# Antibody mutations at a cysteine-rich site on a PRC-barrel protein

A cysteine at the start of a short strand, flanked closely by two others, marked the site addressed by this antibody Fv. The target was a PRC-barrel domain-containing protein from Bacillota. All structures and outcomes came from computation, and no affinity was measured.

Target sequence: MRLCELQEKEVINVCNCKCLGNVIDLEFDEKTGCIQALIVPGPCKLFGMFGHEFEFCIPWKCIVRIGPDIILVEIKEEDCRRKL

Starting design: VH: QVQLVQSGAEVKKPGASVKVSCKASGYTFTRYAINWVRQAPGQGLEWMGWIFAGADYANYAQKVQGRVTMTADTSTSTAYMDLRSLRSDDTAVYYCARGFDRQNQFSLGVWGQGTTVTVSS VL: DIVMTQTPLSLSVTPGQPASISCKSSQSLLDIDGTNMLYWYLQKPGQPPQLLIYKASNRFSGVPDRFSGSGSGTDFTLKISRVEAEDVGIYYCMQWVNRPPTFGQGTKVEIK

A model of the two together, with the target as the first chain:
């Protein structure tokens, strides 16, 4: 699977069925090359003019399933927020 | 037009199984969860679980865990709920439902017509 | 599991008069985005439930403006400004701030 294909998928939290958006970036361990987390944007300010107040950093281990159109994750959203 | 059409009524004996179908139309089936909600005669609503057909992944209410299997067939856009080891207190109307759009999957805005399952000796 | 408690459980209303239904939750229904994950449904006789109000106060498409939802946190209210004959049925609140989603026990509204 290529990165662009992963980025086309919507991320959905199975705890609440909430669509969090698409993957915009990855974190990986530069020593091993292993993917550590998915980065998904938080809500936009003022129709996107001021970017995002936070982003979701979703650990790779929290992925439950990767389907053709969606990525299911199991997270407590509060624990995955990073202030921008 | 978004629709959920369910299979017909069933009469079963205790210990048997029932499989209810829910055929979806008018939307991209793989992008939504299908929820199953039941209602015993004269009683309130009870959530049983959901399946996300696009990921072949289901989540079940604790009360029915171990007795229920939820599946989906993406080629026919049909969700299924299989309830085993039936008891008389499983007598209910069984509904399938989905959120009214992808951003509001919590807001069960589309419901099937219901399937009556009667469990009697 | 979050317990949802509705009052009253039954309500007889003269046509054209207001009605008010309370729903209280055992835990806060606020999501991290500041919205209340509380929903109102009407089940008319012989029909499946239909969505009236989502996220505490938003009317679903096609729902008359005589229906309004309010409240936050643990205390929520559905109001019908003037009850009509078509409003007869059982009203349910539901939460889905986290799984499992849970329903109130229902409020039966009838015309007297």
């Amino acid at each position: 699977m290529r990165l662009c294909e992963l980025q086309e998928k919507e991320v959905i939290n199975v705890c609440n069925c909430k669509c969090l958006g698409n993957v915009i970036d990855l974190e990986f361990d530069e020593k091993t090359g292993c993917i550590q987390a998915l980065i998904v944007p938080g809500p936009c300010k003022l129709f996107g003019m001021f970017g995002h107040e936070f982003e979701f950093c979703i650990p790779w281990k929290c992925i439950v399933r990767i389907g053709p159109d969606i990525i299911l994750v199991e997270i407590k959203e509060e624990d995955c927020r990073r202030k921008l | 037009q978004v629709q959920l059409v369910q299979s017909g009524a069933e009469v079963k004996k205790p210990g048997a199984s029932v499989k209810v179908s829910c055929k979806a139309s008018g939307y991209t089936f793989t992008r939504y969860a299908i929820n199953w909600v039941r209602q015993a005669p004269g009683q309130g609503l009870e959530w049983m679980g959901w399946i996300f057909a696009g990921a072949d992944y289901a989540n079940y209410a604790q009360k029915v865990q171990g007795r229920v299997t939820m599946t989906a067939d993406t080629s026919t856009s049909t969700a299924y709920m299989d309830l085993r080891s039936l008891r008389s207190d499983d007598t209910a109307v069984y509904y399938c439902a989905r959120g009214f759009d992808r951003q509001n999957q919590f807001s069960l805005g589309v419901w099937g017509q219901g399937t009556t399952v009667t469990v009697s000796s | 599991d979050i317990v949802m408690t509705q009052t009253p459980l039954s309500l007889s209303v003269t046509p054209g008069q207001p009605a008010s239904i309370s729903c209280k939750s055992s835990q806060s229904l606020l999501d991290i985005d500041g919205t209340n994950m509380l929903y109102w449904y009407l089940q008319k006789p012989g029909q499946p439930p239909q969505l009236l109000i989502y996220k505490a106060s938003n009317r679903f498409s096609g729902v008359p403006d005589r229906f309004s939802g309010s409240g936050s946190g643990t205390d929520f209210t559905l109001k019908i400004s003037r009850v009509e004959a078509e409003d007869v049925g059982i009203y349910y609140c539901m939460q889905w701030v986290n799984r499992p989603p849970t329903f109130g026990q229902g409020t039966k509204v009838e015309i007297k």

Residues were numbered sequentially along each chain, not by an antibody convention. Each mutant was made from the running best, initially the starting design, and compared with it.

## CDR-L3 and CDR-H2 around the target cysteines

The first mutant carried light-chain V97F, at a CDR-L3 valine that only grazed target N16. Predicted binding was about the same, and the starting design was retained. The phenylalanine also just brushed N16, suggesting that its extra bulk lay mostly outside the interface.

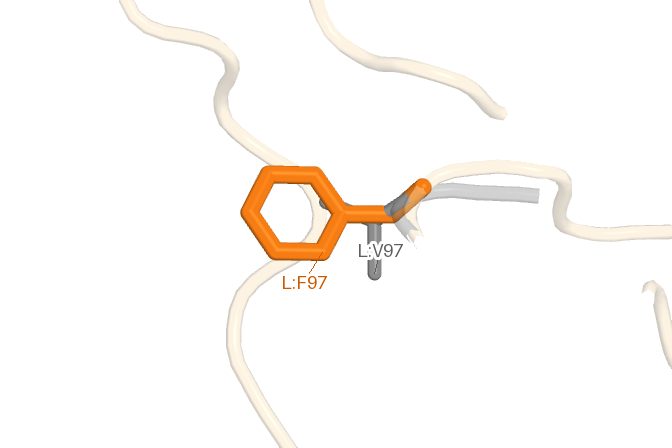
Light-chain V97F is shown with the old side chain gray and the new one orange; target residues, blue in close-ups, were too distant to be drawn. Dashes in these pictures mark polar contacts in a single prediction; the text counts only contacts that most of the models share.

Light-chain R99N replaced a CDR-L3 arginine that lay against target C15, shared a backbone hydrogen bond with it and formed a salt bridge to target E74. Predicted binding was stronger, making this the running best. The asparagine gave up the salt bridge, kept the C15 contacts and added a hydrogen bond to the backbone of target V14. A short amide probably suited this loop better than a long, flexible cation.

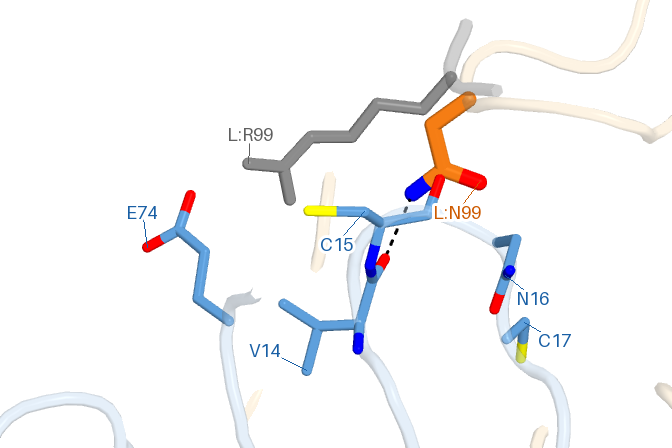
Light-chain R99N is shown with target V14, C15, N16, C17 and E74.

In CDR-H2, heavy-chain W50I removed a tryptophan resting on target V14 and C17. The mutation weakened predicted binding and was dropped. Isoleucine reached C17 but not V14, so the broad indole ring was probably needed to span this nonpolar patch.

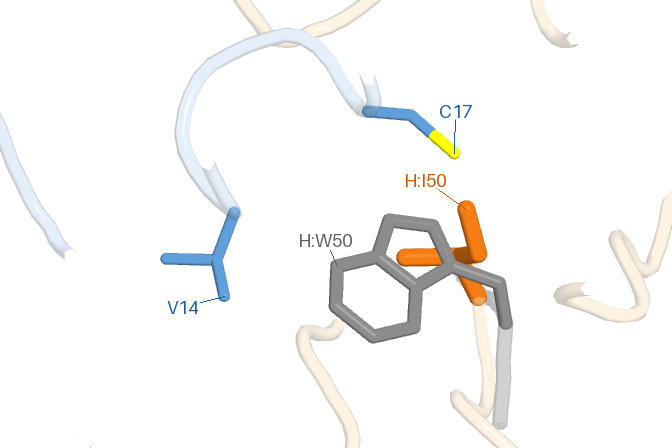
Heavy-chain W50I is shown with target V14 and C17.

Light-chain W96T exchanged another tryptophan that contacted target C17, this one in CDR-L3. With stronger predicted binding, the mutant became the running best. Threonine itself only skimmed target N16, but heavy-chain Q103 and Q105 gained backbone-to-backbone hydrogen bonds with target C19 and C17, respectively. Removing the ring may have given CDR-H3 room to pair with the target strand.

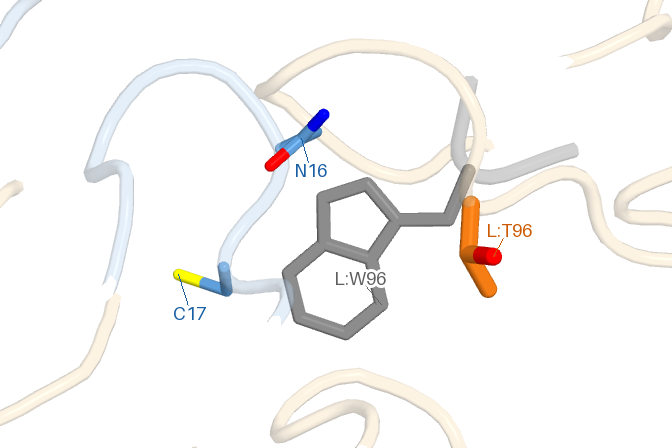
Light-chain W96T is shown beside target N16 and C17.

Heavy-chain Q105I was combined with light-chain N99V. The glutamine lay against target C17 and paired with its backbone, while the asparagine bonded to the backbone of target V14 and C15. Predicted binding was far weaker, and neither mutation was kept. Isoleucine preserved the C17 contacts, whereas valine lost the hydrogen bonds and rested on target N16. This pointed to the light-chain mutation, although the pair was not separated.

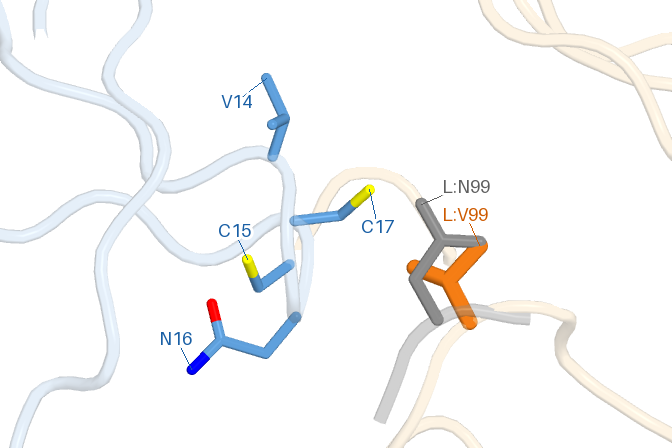
Light-chain N99V is shown with target V14, C15, N16 and C17.

Light-chain V97F was then tested on the updated running best, where the valine still grazed target N16. It made no appreciable difference to predicted binding and was set aside. The ring came only into marginal contact with target C15 and N16, apparently too little to matter.

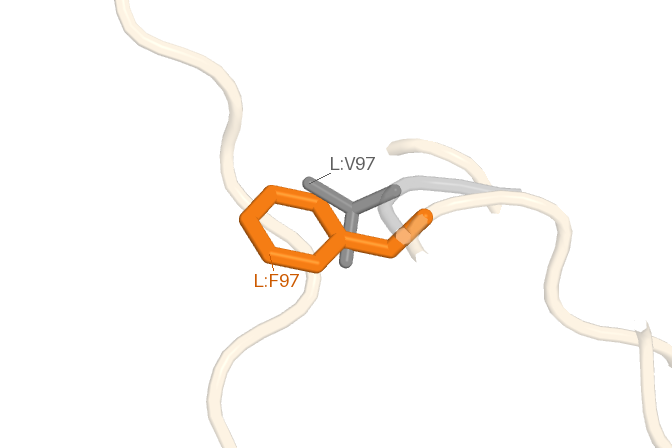
Light-chain V97F is shown with no target residue in drawing range.

## The target strands and the V14–N16 loop

Heavy-chain Y57F removed the hydroxyl from a CDR-H2 tyrosine lying across target V64, R65 and L72. Predicted binding held steady, and tyrosine stayed. Phenylalanine lost the R65 contact but still covered V64 and L72, suggesting that the hydroxyl contributed little.

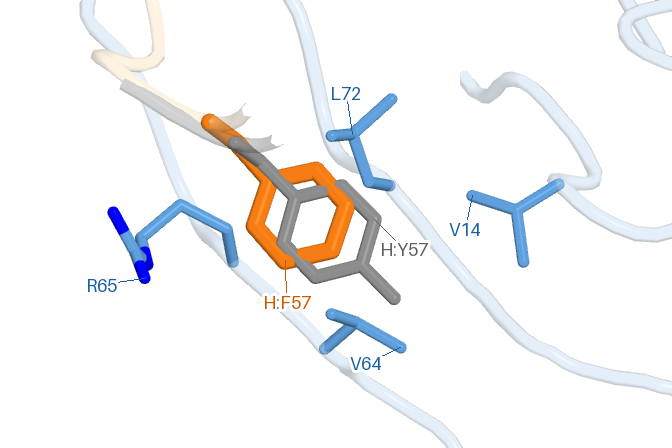
Heavy-chain Y57F is shown with target V14, V64, R65 and L72.

Light-chain N99P replaced the asparagine bonded to the backbone of target V14 and C15. Far weaker predicted binding ruled this mutant out. Proline sat against target C15 and N16 without those hydrogen bonds. It has neither a backbone NH nor a polar side chain, which probably explained the loss.

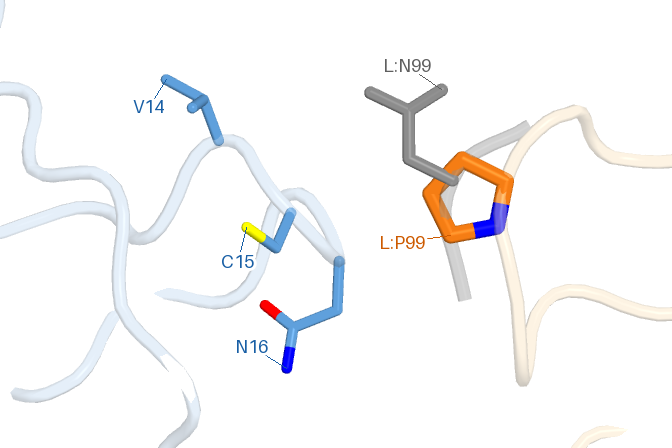
Light-chain N99P is shown beside target V14, C15 and N16.

Heavy-chain F106W enlarged a CDR-H3 ring that contacted target N16 and C17. The mutant was predicted to bind about as well as the running best and was not adopted. Tryptophan extended to target C15, while light-chain N99 lost its hydrogen bond to target V14. The gain and loss may have offset each other.

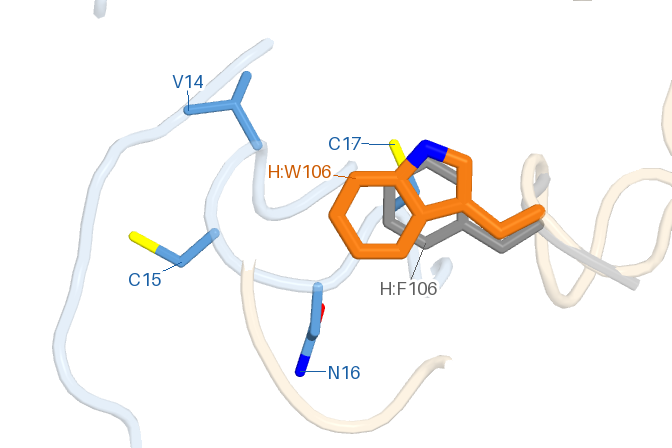
Heavy-chain F106W is shown with target V14, C15, N16 and C17.

The next mutant paired heavy-chain N104F with light-chain T35D. The CDR-H3 asparagine lightly touched target N16, C17 and K18, and the CDR-L1 threonine had no persistent target contact. Predicted binding strengthened, and both mutations entered the running best. Phenylalanine settled against K18, plausibly along the nonpolar part of the lysine, while aspartate made no lasting contact. Elsewhere, heavy-chain R31 gained a hydrogen bond to the backbone of target D69, and heavy-chain W50 reached target L72. The ring offered the more direct explanation, but neither mutation was tested alone.

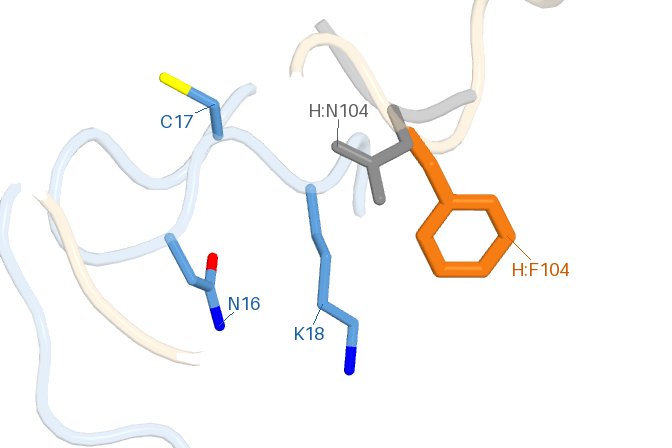
Heavy-chain N104F is shown with target N16, C17 and K18.

Light-chain N99F put an aromatic ring in place of the asparagine that bonded to target V14 and C15. Predicted binding became much weaker, so asparagine remained. Phenylalanine kept the C15 contacts but lost the V14 bond, and heavy-chain R31 and G54 lost hydrogen bonds to the backbone of target D69. The bulky ring may have shifted the antibody across the site.

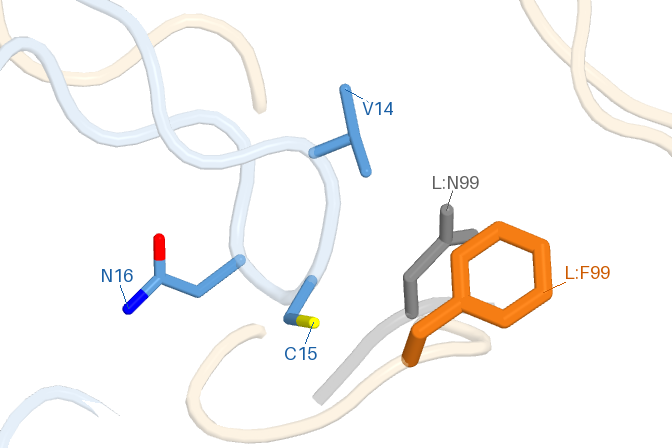
Light-chain N99F is shown with target V14, C15 and N16.

## Contacts across the heavy-chain loops

Heavy-chain Y57M and Q103L were introduced together. The tyrosine covered target V64, R65 and L72, and the glutamine paired with the backbone of target C19. Predicted binding was essentially unchanged, and the pair was left out. Methionine reproduced the tyrosine's contacts, while leucine kept the backbone bond and leaned on C19. Neither original side chain appeared uniquely suited to its place.

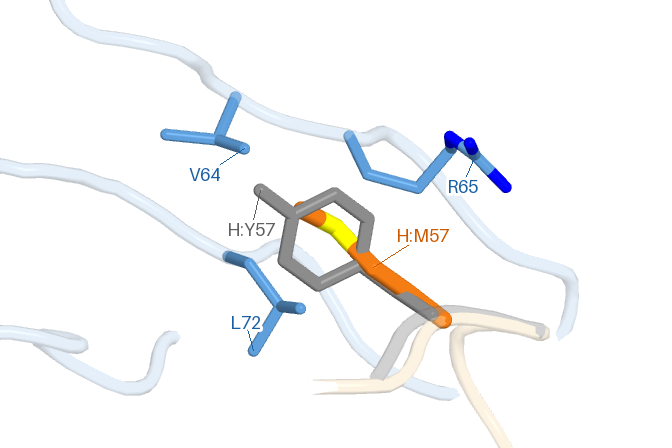
Heavy-chain Y57M is shown beside target V64, R65 and L72.

Heavy-chain R31Y accompanied light-chain V97L. The CDR-H1 arginine formed salt bridges with target E10 and D69 and bonded to the D69 backbone, while the valine skimmed target C15 and N16. Similar predicted binding left the running best in place. Tyrosine retained only packing against D69, leucine remained peripheral, and heavy-chain Q103 gained packing against target C19. The contacts did not clearly explain why losing the salt bridges cost so little.

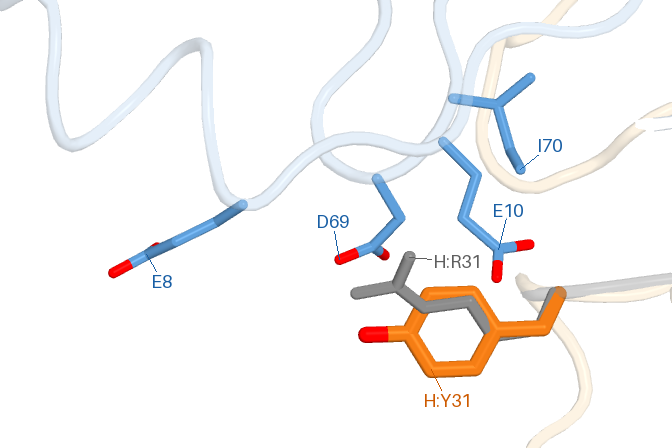
Heavy-chain R31Y is shown with target E8, E10, D69 and I70.

Heavy-chain F52I altered a CDR-H2 residue seated on target I12, I70 and L72. There was little change in predicted binding, and phenylalanine was retained. Isoleucine lost L72 but still met I12 and I70, so a smaller hydrophobic group seemed sufficient.

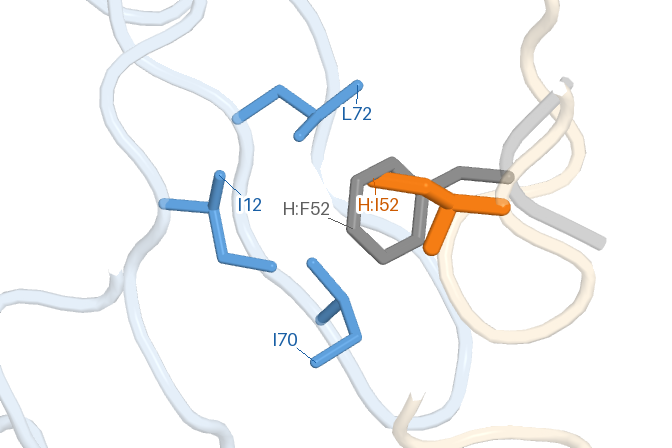
Heavy-chain F52I is shown with target I12, I70 and L72.

Heavy-chain Q103A trimmed the CDR-H3 residue paired with target C19. Predicted binding stayed level, and the mutation was not carried forward. Alanine made the same backbone hydrogen bond, consistent with a position that worked through its main chain and had also accommodated leucine.

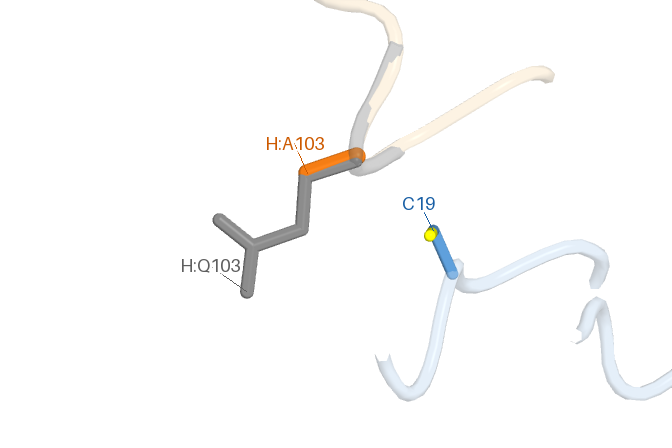
Heavy-chain Q103A is shown beside target C19.

## The light-chain side of the interface

Light-chain I32V and T96W formed another double mutant. The CDR-L1 isoleucine lay against target E77, E78 and R81, and the threonine grazed target N16. Predicted binding was far weaker, and both were discarded. Valine kept the isoleucine's contacts and added target F56. Tryptophan pressed on target N16 and C17, while heavy-chain T30 and R31 lost some contact with target D69 and heavy-chain W50 left target L72. Given the earlier result for light-chain W96T alone, the restored ring was the likelier cause, though valine may have contributed.

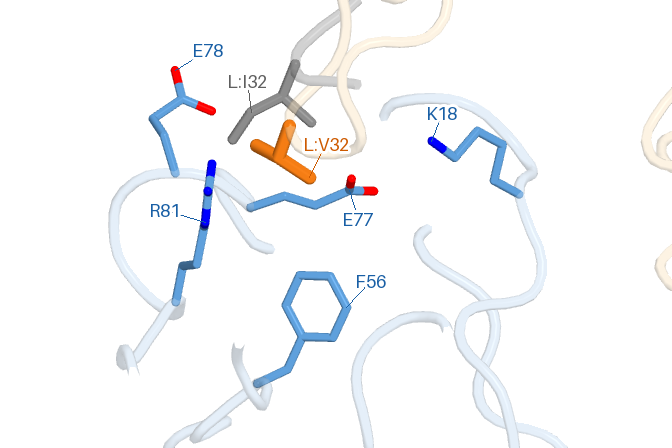
Light-chain I32V is shown with target K18, F56, E77, E78 and R81.

Light-chain V97T placed a polar residue of similar size where valine brushed target C15 and N16. Predicted binding scarcely moved, and valine stayed. Threonine made equally slight contact, as phenylalanine and leucine had, which probably accounted for the tolerance of this position.

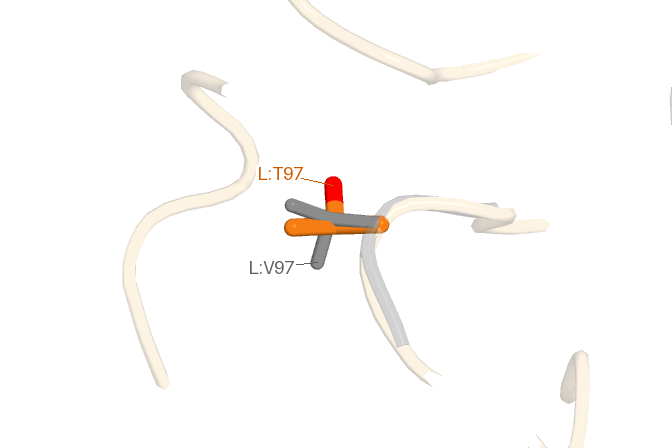
Light-chain V97T is shown with no target residue near enough to draw.

## The interface as a whole

The best design carried light-chain R99N, W96T and T35D together with heavy-chain N104F. Its predicted binding was far stronger than that of the starting design, and its interface was modelled with confidence.

Best design: VH: QVQLVQSGAEVKKPGASVKVSCKASGYTFTRYAINWVRQAPGQGLEWMGWIFAGADYANYAQKVQGRVTMTADTSTSTAYMDLRSLRSDDTAVYYCARGFDRQFQFSLGVWGQGTTVTVSS VL: DIVMTQTPLSLSVTPGQPASISCKSSQSLLDIDGDNMLYWYLQKPGQPPQLLIYKASNRFSGVPDRFSGSGSGTDFTLKISRVEAEDVGIYYCMQTVNNPPTFGQGTKVEIK

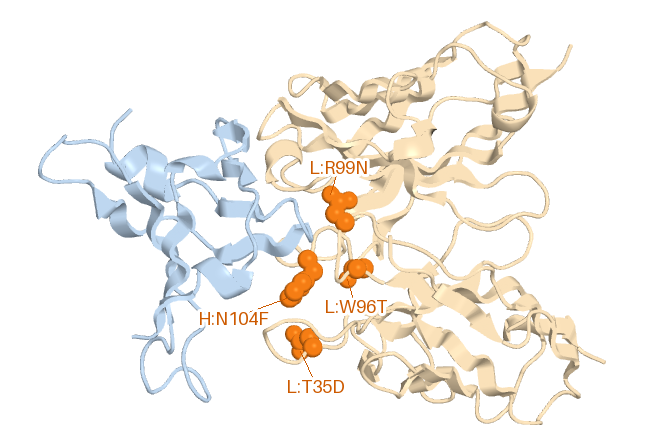
The whole complex is shown with the target pale blue, the antibody pale orange and the side chains that differ from the start as orange spheres.

The predictions favored a binder that hydrogen-bonded to the target backbone between V14 and C19. Light-chain 99 did best as asparagine, and heavy-chain 103 and 105 paired with the target strand through their main chains, apparently helped by a small residue at light-chain 96. Phenylalanine at heavy-chain 104, against target K18, was favored in combination with light-chain D35. Light-chain D31 and D33 formed salt bridges with that lysine, as heavy-chain R102 did with target E10, but these positions were not varied.

On the neighboring nonpolar surface, the predictions preferred tryptophan to isoleucine at heavy-chain 50 and accepted the hydrophobic alternatives tried at heavy-chain 52, 57 and 106. Varying light-chain 97 or heavy-chain 103 offered little. The changes to avoid were shrinking heavy-chain W50, placing tryptophan at light-chain 96 and replacing light-chain N99 with a nonpolar residue.